Engineer: How does a binder cover a greasy patch while satisfying the charges around it? This site on a transposase from Acetobacteraceae poses that problem for a 64-residue minibinder.

Target: MEPKTFTNLSKRDTRPLVSGPPLDVSEVIIKGIGMARFGYARVSTDMQVNDPQILALQREGVETIITEVISGAVPARARPQLSNLLKRMKRGDSLVVSRLDRLGRDTLDVLSLLRELDEQGIRVRILNIGAETGTPNGRMFLTILMAIAEFERELIRERTRAGLAAVKASGKKLGRPERLTAPQKRHIVHLSHEGMSLRRIAALFNVSKSTINRVVSNQ

Starting binder: MSEREIKIEQIKDIIKAHEKLMKILKEQMKENPDNEDLMQFLKMMYNVVEDFISAYKERLKDLQ

A model of the two together, with the target as the first chain:
Amino acid sequence: MEPKTFTNLSKRDTRPLVSGPPLDVSEVIIKGIGMARFGYARVSTDMQVNDPQILALQREGVETIITEVISGAVPARARPQLSNLLKRMKRGDSLVVSRLDRLGRDTLDVLSLLRELDEQGIRVRILNIGAETGTPNGRMFLTILMAIAEFERELIRERTRAGLAAVKASGKKLGRPERLTAPQKRHIVHLSHEGMSLRRIAALFNVSKSTINRVVSNQ
Amino acid sequence: MSEREIKIEQIKDIIKAHEKLMKILKEQMKENPDNEDLMQFLKMMYNVVEDFISAYKERLKDLQ
Repeated sequence: MEPKTFTNLSKRDTRPLVSGPPLDVSEVIIKGIGMARFGYARVSTDMQVNDPQILALQREGVETIITEVISGAVPARARPQLSNLLKRMKRGDSLVVSRLDRLGRDTLDVLSLLRELDEQGIRVRILNIGAETGTPNGRMFLTILMAIAEFERELIRERTRAGLAAVKASGKKLGRPERLTAPQKRHIVHLSHEGMSLRRIAALFNVSKSTINRVVSNQ
Repeated sequence: MSEREIKIEQIKDIIKAHEKLMKILKEQMKENPDNEDLMQFLKMMYNVVEDFISAYKERLKDLQ
């Protein structure tokens, strides 16, 4: 069988495709047969040709670099260039970023993305950390991320609990606080409609399965 | 307090806690320079926390 359509040209012609800012004007990204390595770079303002992210990705040997000018506060799934890149990627491909905070707005956003890509067989390499998912050090890295996410959740809980205690001490009238917020309840209902088991949802929100069942049943 | 103000205070709490954690990690690195496995873990955790402090500070600017 002859790969006449794109494989030989793509494999032998290593021309990068770069979308977005002016760096893209003169470059052609070549998708070869096999496992492609895609770089992703994000800045909040105009990207310079000599941007440290671009240089680091080039030194890594990534010949396909996708660039995006967008606020870091925008969740990963709402970033047009990142989303389009991820839709094109297939099992065996690699995503390379210079820093972890290029992949999402907060710890949970990044963790969610990394887990999704790992399930799709897409490796992610973070250059400043030296971590790559799907490797032993990548497993340690994901464990660290999960611990940090849980630590952040506990900080938020402690502030909420302290705020309620301060209001009670001031004599202000309170309704009984619920363990789950309205946004959390909406998220729980959404996850249930997407087919996630009640047991998995309960684990994600660190509440009992019966609590999740009540939230879903009340909708 | 508005939803925006609550979010700002939550992010400030996270940044403060992460900055304290970075100091602890630095101290542990100084106390254990010859333990390669522990050093690898401490450096990785430090770099992860540092990256997210940067992300949270950027997000805080957008909210203020």

Analyst: The binder's second helix lies across target L100, F141 and I144 and reaches several arginines, while its first helix meets target F151, E152 and R159. Every structure and binding effect discussed here is computed, not measured.

Engineer: The first step is A55->M, in the second helix. What happens?

Analyst: The predicted effect is positive. Alanine only grazes target D101 and R105, whereas methionine rests against both and D106, probably filling spare room. The M55 design becomes the incumbent, the base for further mutations.

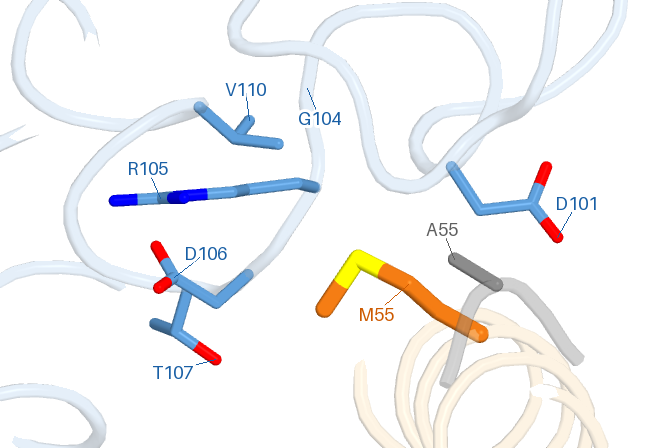
A55->M beside target D101, R105 and D106, with the old side chain gray, the new orange and the target blue. Only one of the repeated predictions is pictured each time, with dashes for its possible hydrogen bonds; the discussion ignores those that don't recur across predictions.

Engineer: And D51->S, a turn earlier?

Analyst: It is predicted to be neutral, so the incumbent stays. Serine keeps the hydrogen bond to target N128 but loses one to the L100 backbone and the salt bridge to R99. Binder E50 picks up that arginine, perhaps compensating.

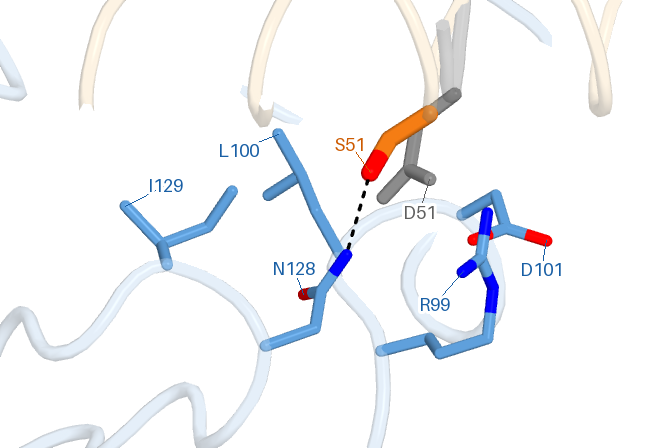
D51->S near target R99, L100 and N128.

Engineer: What about M44->F with Y56->H, both in the second helix?

Analyst: Predicted binding is weaker. F44 still meets target F141 and I144, but binder F41 loses its packing. H56 keeps tyrosine's hydrogen bond to target E152 and drops those to T107. This step alone cannot divide the blame.

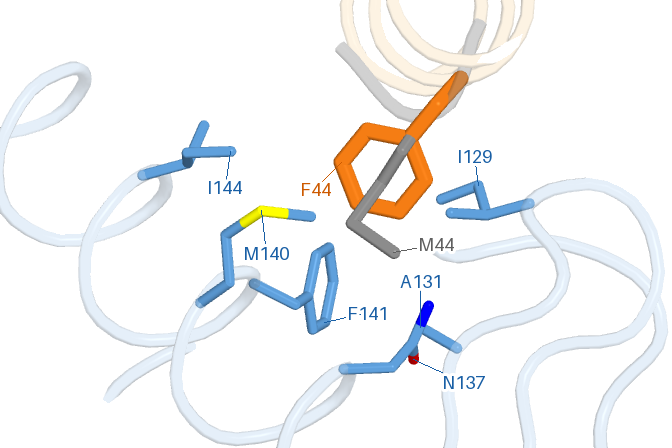
M44->F among target I129, M140, F141 and I144.

Engineer: E3->D in the first helix, with E58->L in the second?

Analyst: The effect is predicted to be strongly negative. D3 loses a salt bridge to target R179, and leucine cannot replace glutamate's bridges to target R42 and R102 or its hydrogen bond to S44.

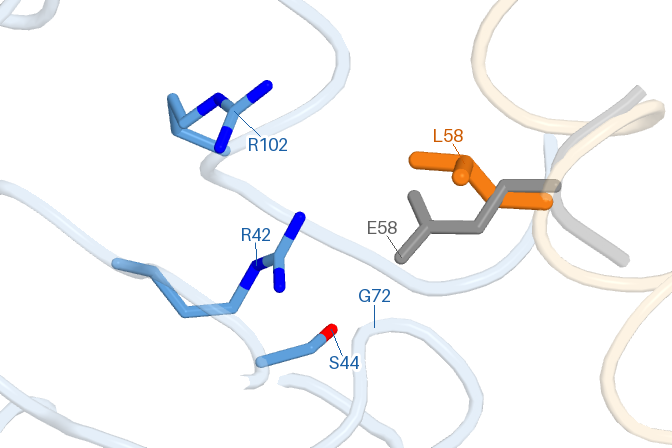
E58->L near target R42, S44 and R102.

Engineer: How do A17->L and R59->M fare, again one per helix?

Analyst: By the model, this design is much less likely to bind. L17 adds contact with target L155. M59 still touches target R105 but loses the hydrogen bond to its backbone and contact with G72 and A73. Either mutation could be responsible.

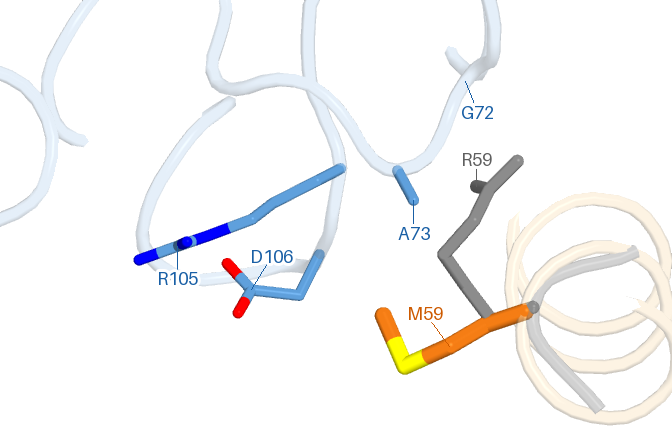
R59->M beside target G72, A73 and R105.

Engineer: Y56->R on its own?

Analyst: It is predicted to be deleterious. Arginine forms a salt bridge with target E152 and still bonds to T107, though no longer to its backbone. The charge pair apparently cannot make up for tyrosine's fit.

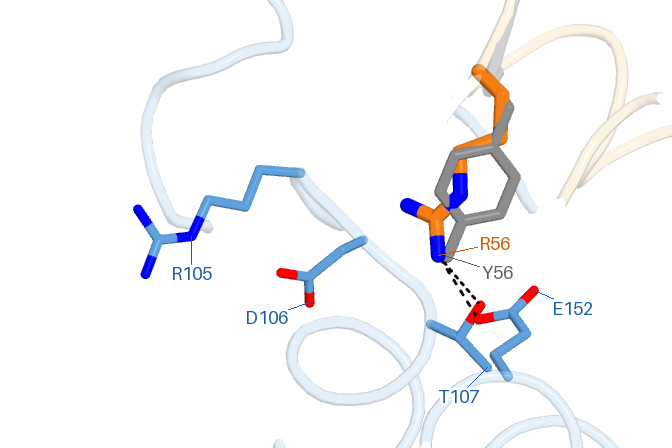
Y56->R near target D106, T107 and E152.

Engineer: What of Y56->D, with Q10->E in the first helix?

Analyst: Predicted binding is far weaker. D56 loses tyrosine's hydrogen bonds and places a negative charge beside target E152, which probably repels it. E10 stays against target I156 but lets go of R159 and T160.

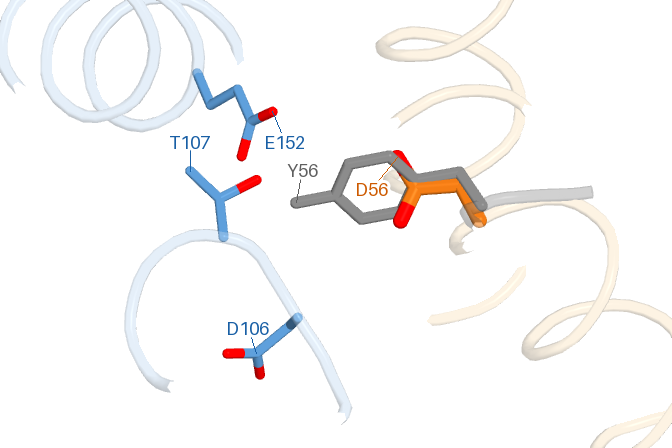
Y56->D beside target T107 and E152.

Engineer: Next, I14->V in the first helix, plus E58->T?

Analyst: The pair has a large negative predicted effect. V14 trades target I156 for L155, while T58 finds no lasting partner. The lost bridges to target R42 and R102 seem the likelier cause, though this step does not isolate them.

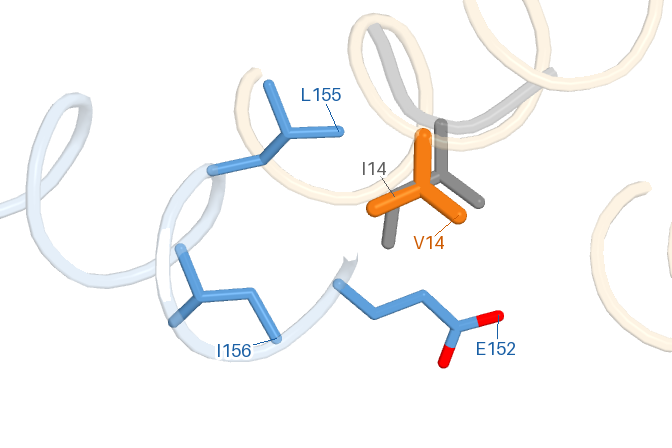
I14->V near target E152, L155 and I156.

Engineer: And Y56->H alone?

Analyst: Predicted binding is essentially unchanged, so tyrosine stays. Here histidine hydrogen-bonds to both target T107 and E152. The earlier paired loss therefore seems to come from M44->F or from the combination.

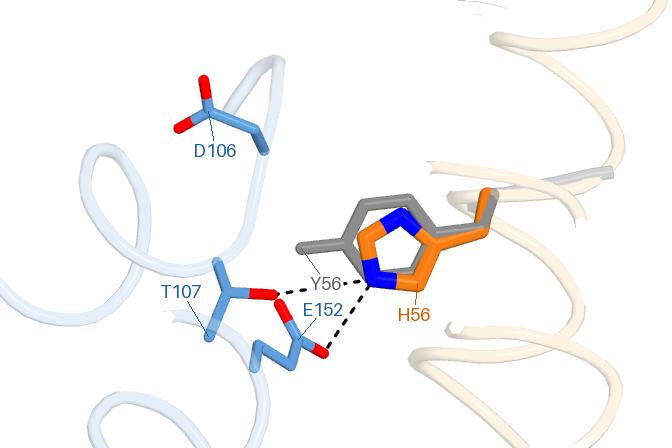
Y56->H with target D106, T107 and E152.

Engineer: What does V48->F do, midway along the second helix?

Analyst: It makes binding much less likely, by the model. The ring gains target I144 but loses L100, and binder M44 comes off target F141. Crowding is a plausible explanation.

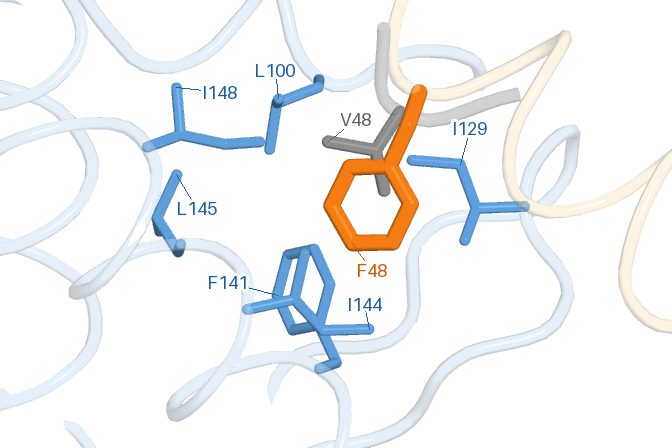
V48->F among target L100, I129, F141 and I144.

Engineer: How about R59->W?

Analyst: The prediction is neutral, and the incumbent stands. Tryptophan lies against target A73, R105 and D106, suggesting that a broad ring can substitute for arginine along these loops.

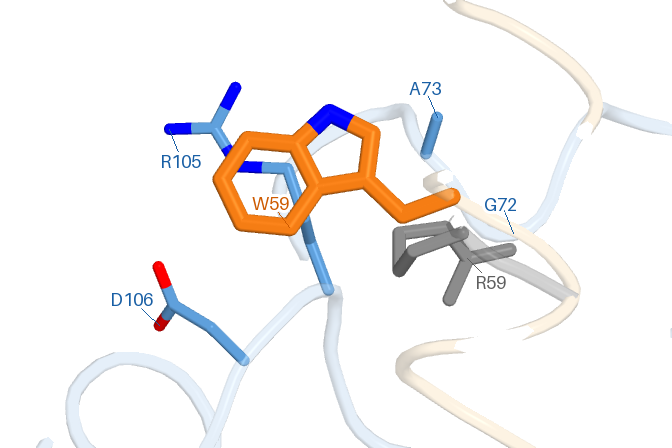
R59->W beside target A73, R105 and D106.

Engineer: F41->W together with M55->S, in the second helix?

Analyst: They are predicted to be strongly deleterious. W41 keeps the same target partners, M140 and I144. S55 retains target D101 but loses R105 and D106, plausibly undoing methionine's gain, although tryptophan's bulk may also matter.

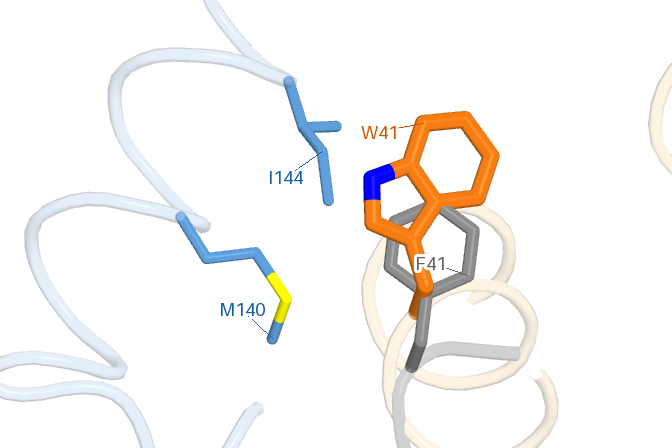
F41->W near target M140 and I144.

Engineer: What follows from D51->Y?

Analyst: Much weaker predicted binding. Aspartate ties together target R99, L100 and N128, but the tyrosine variant cannot be placed reliably, so there are no new contacts to explain the result.

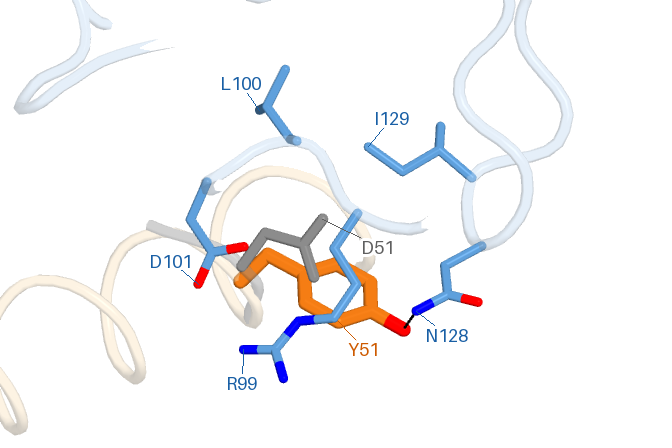
D51->Y with target R99, L100 and N128.

Engineer: And H18->M, in the first helix?

Analyst: Its predicted effect is negative. Methionine still touches target E152 but cannot supply histidine's hydrogen bond, probably leaving that carboxylate less well satisfied.

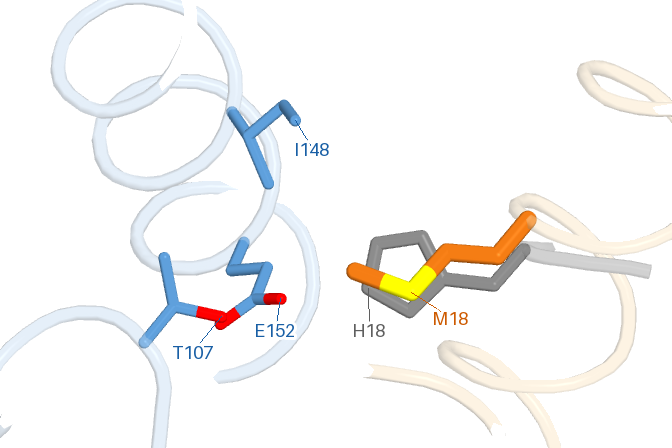
H18->M near target T107, I148 and E152.

Engineer: E58->M by itself?

Analyst: Binding is predicted to be far weaker. Methionine makes no stable contact where glutamate holds target R42, R102 and S44. This isolates the position, and all three uncharged replacements fit a need for the carboxylate.

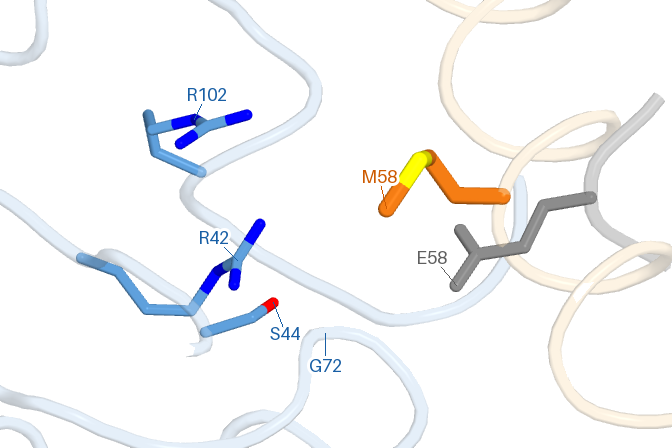
E58->M beside target R42, S44 and R102.

Engineer: What about N47->L and R59->Y, both in the second helix?

Analyst: Together they are predicted to be beneficial, and both enter the incumbent. L47 gives up a hydrogen bond to the target N128 backbone but offers I129 a nonpolar partner. Y59 covers target A73 and R105 without bringing a positive charge near that arginine. Neither mutation can be credited alone.

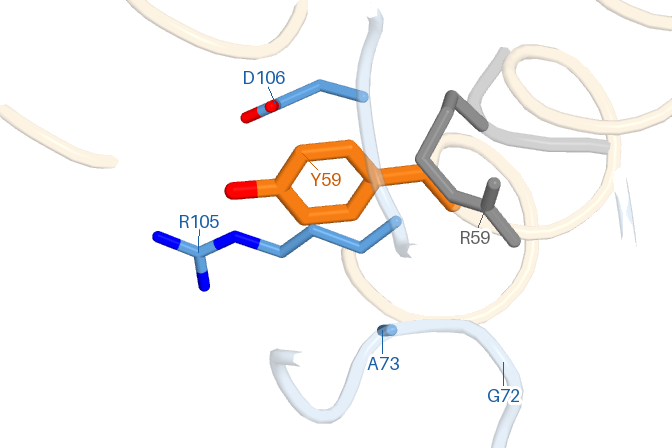
R59->Y near target A73 and R105.

Engineer: Then A17->G in the first helix, with E50->D in the second?

Analyst: The model finds binding about as likely, so neither is kept. Glycine only brushes target F151, where alanine sits against it, while D50 gains a salt bridge to target R99. The effects may cancel, or both may be small.

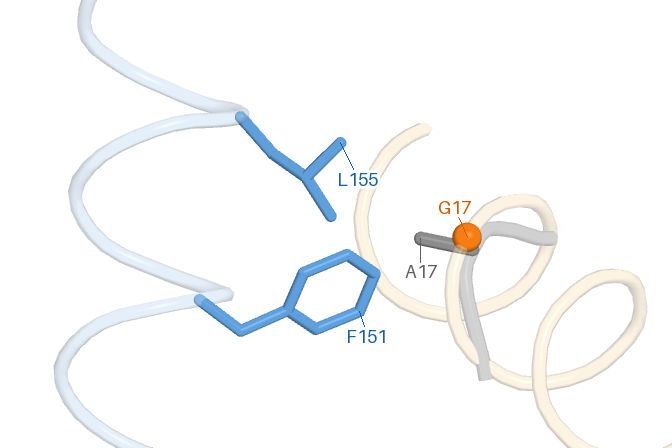
A17->G beside target F151 and L155.

Engineer: And Q10->E with S54->I, in the first and second helices?

Analyst: The predicted effect is neutral, leaving the incumbent in place. E10 keeps contact with target I156. I54 loses serine's hydrogen bond to target D101, which appears dispensable in this pairing.

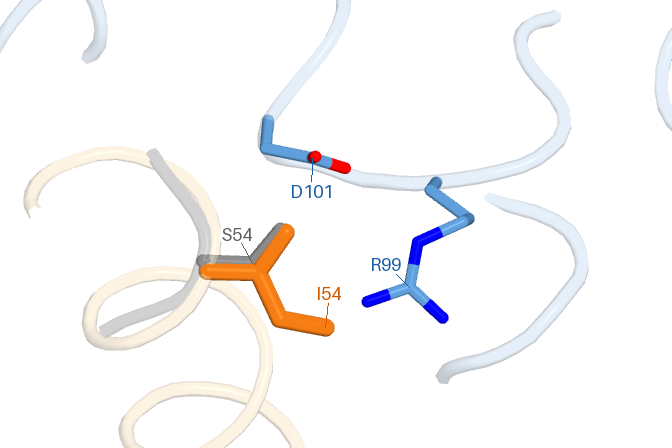
S54->I near target R99 and D101.

Engineer: Which design is best overall?

Analyst: The one carrying A55->M, N47->L and R59->Y. Its predicted binding is far stronger than the starting binder's, and its interface is modelled with confidence.

Final binder: MSEREIKIEQIKDIIKAHEKLMKILKEQMKENPDNEDLMQFLKMMYLVVEDFISMYKEYLKDLQ

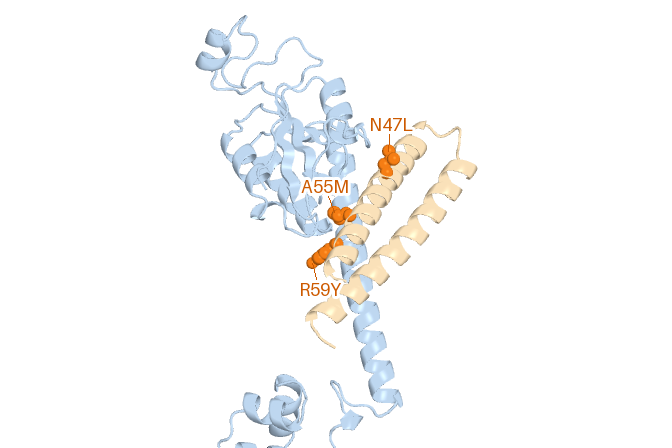
The final complex, with the target pale blue, the binder pale orange and the mutated side chains as orange spheres.

Engineer: So what does this target want from a binder?

Analyst: The predictions favor a nonpolar center, with binder F41, M44, V48 and F52 covering the patch around target L100, F141 and I144. Alongside it, they favor methionine's reach at binder position 55, and leucine at 47 combined with tyrosine at 59.

Around that center, they favor matched polar groups: binder E58 facing target R42 and R102, hydrogen-bonding rings at binder 18 and 56 facing target E152, and a small polar residue at binder 51. They argue against removing the binder's charge at 58, putting an acid at 56, giving up the hydrogen bond at 18, or placing a large aromatic side chain at 48 or 51.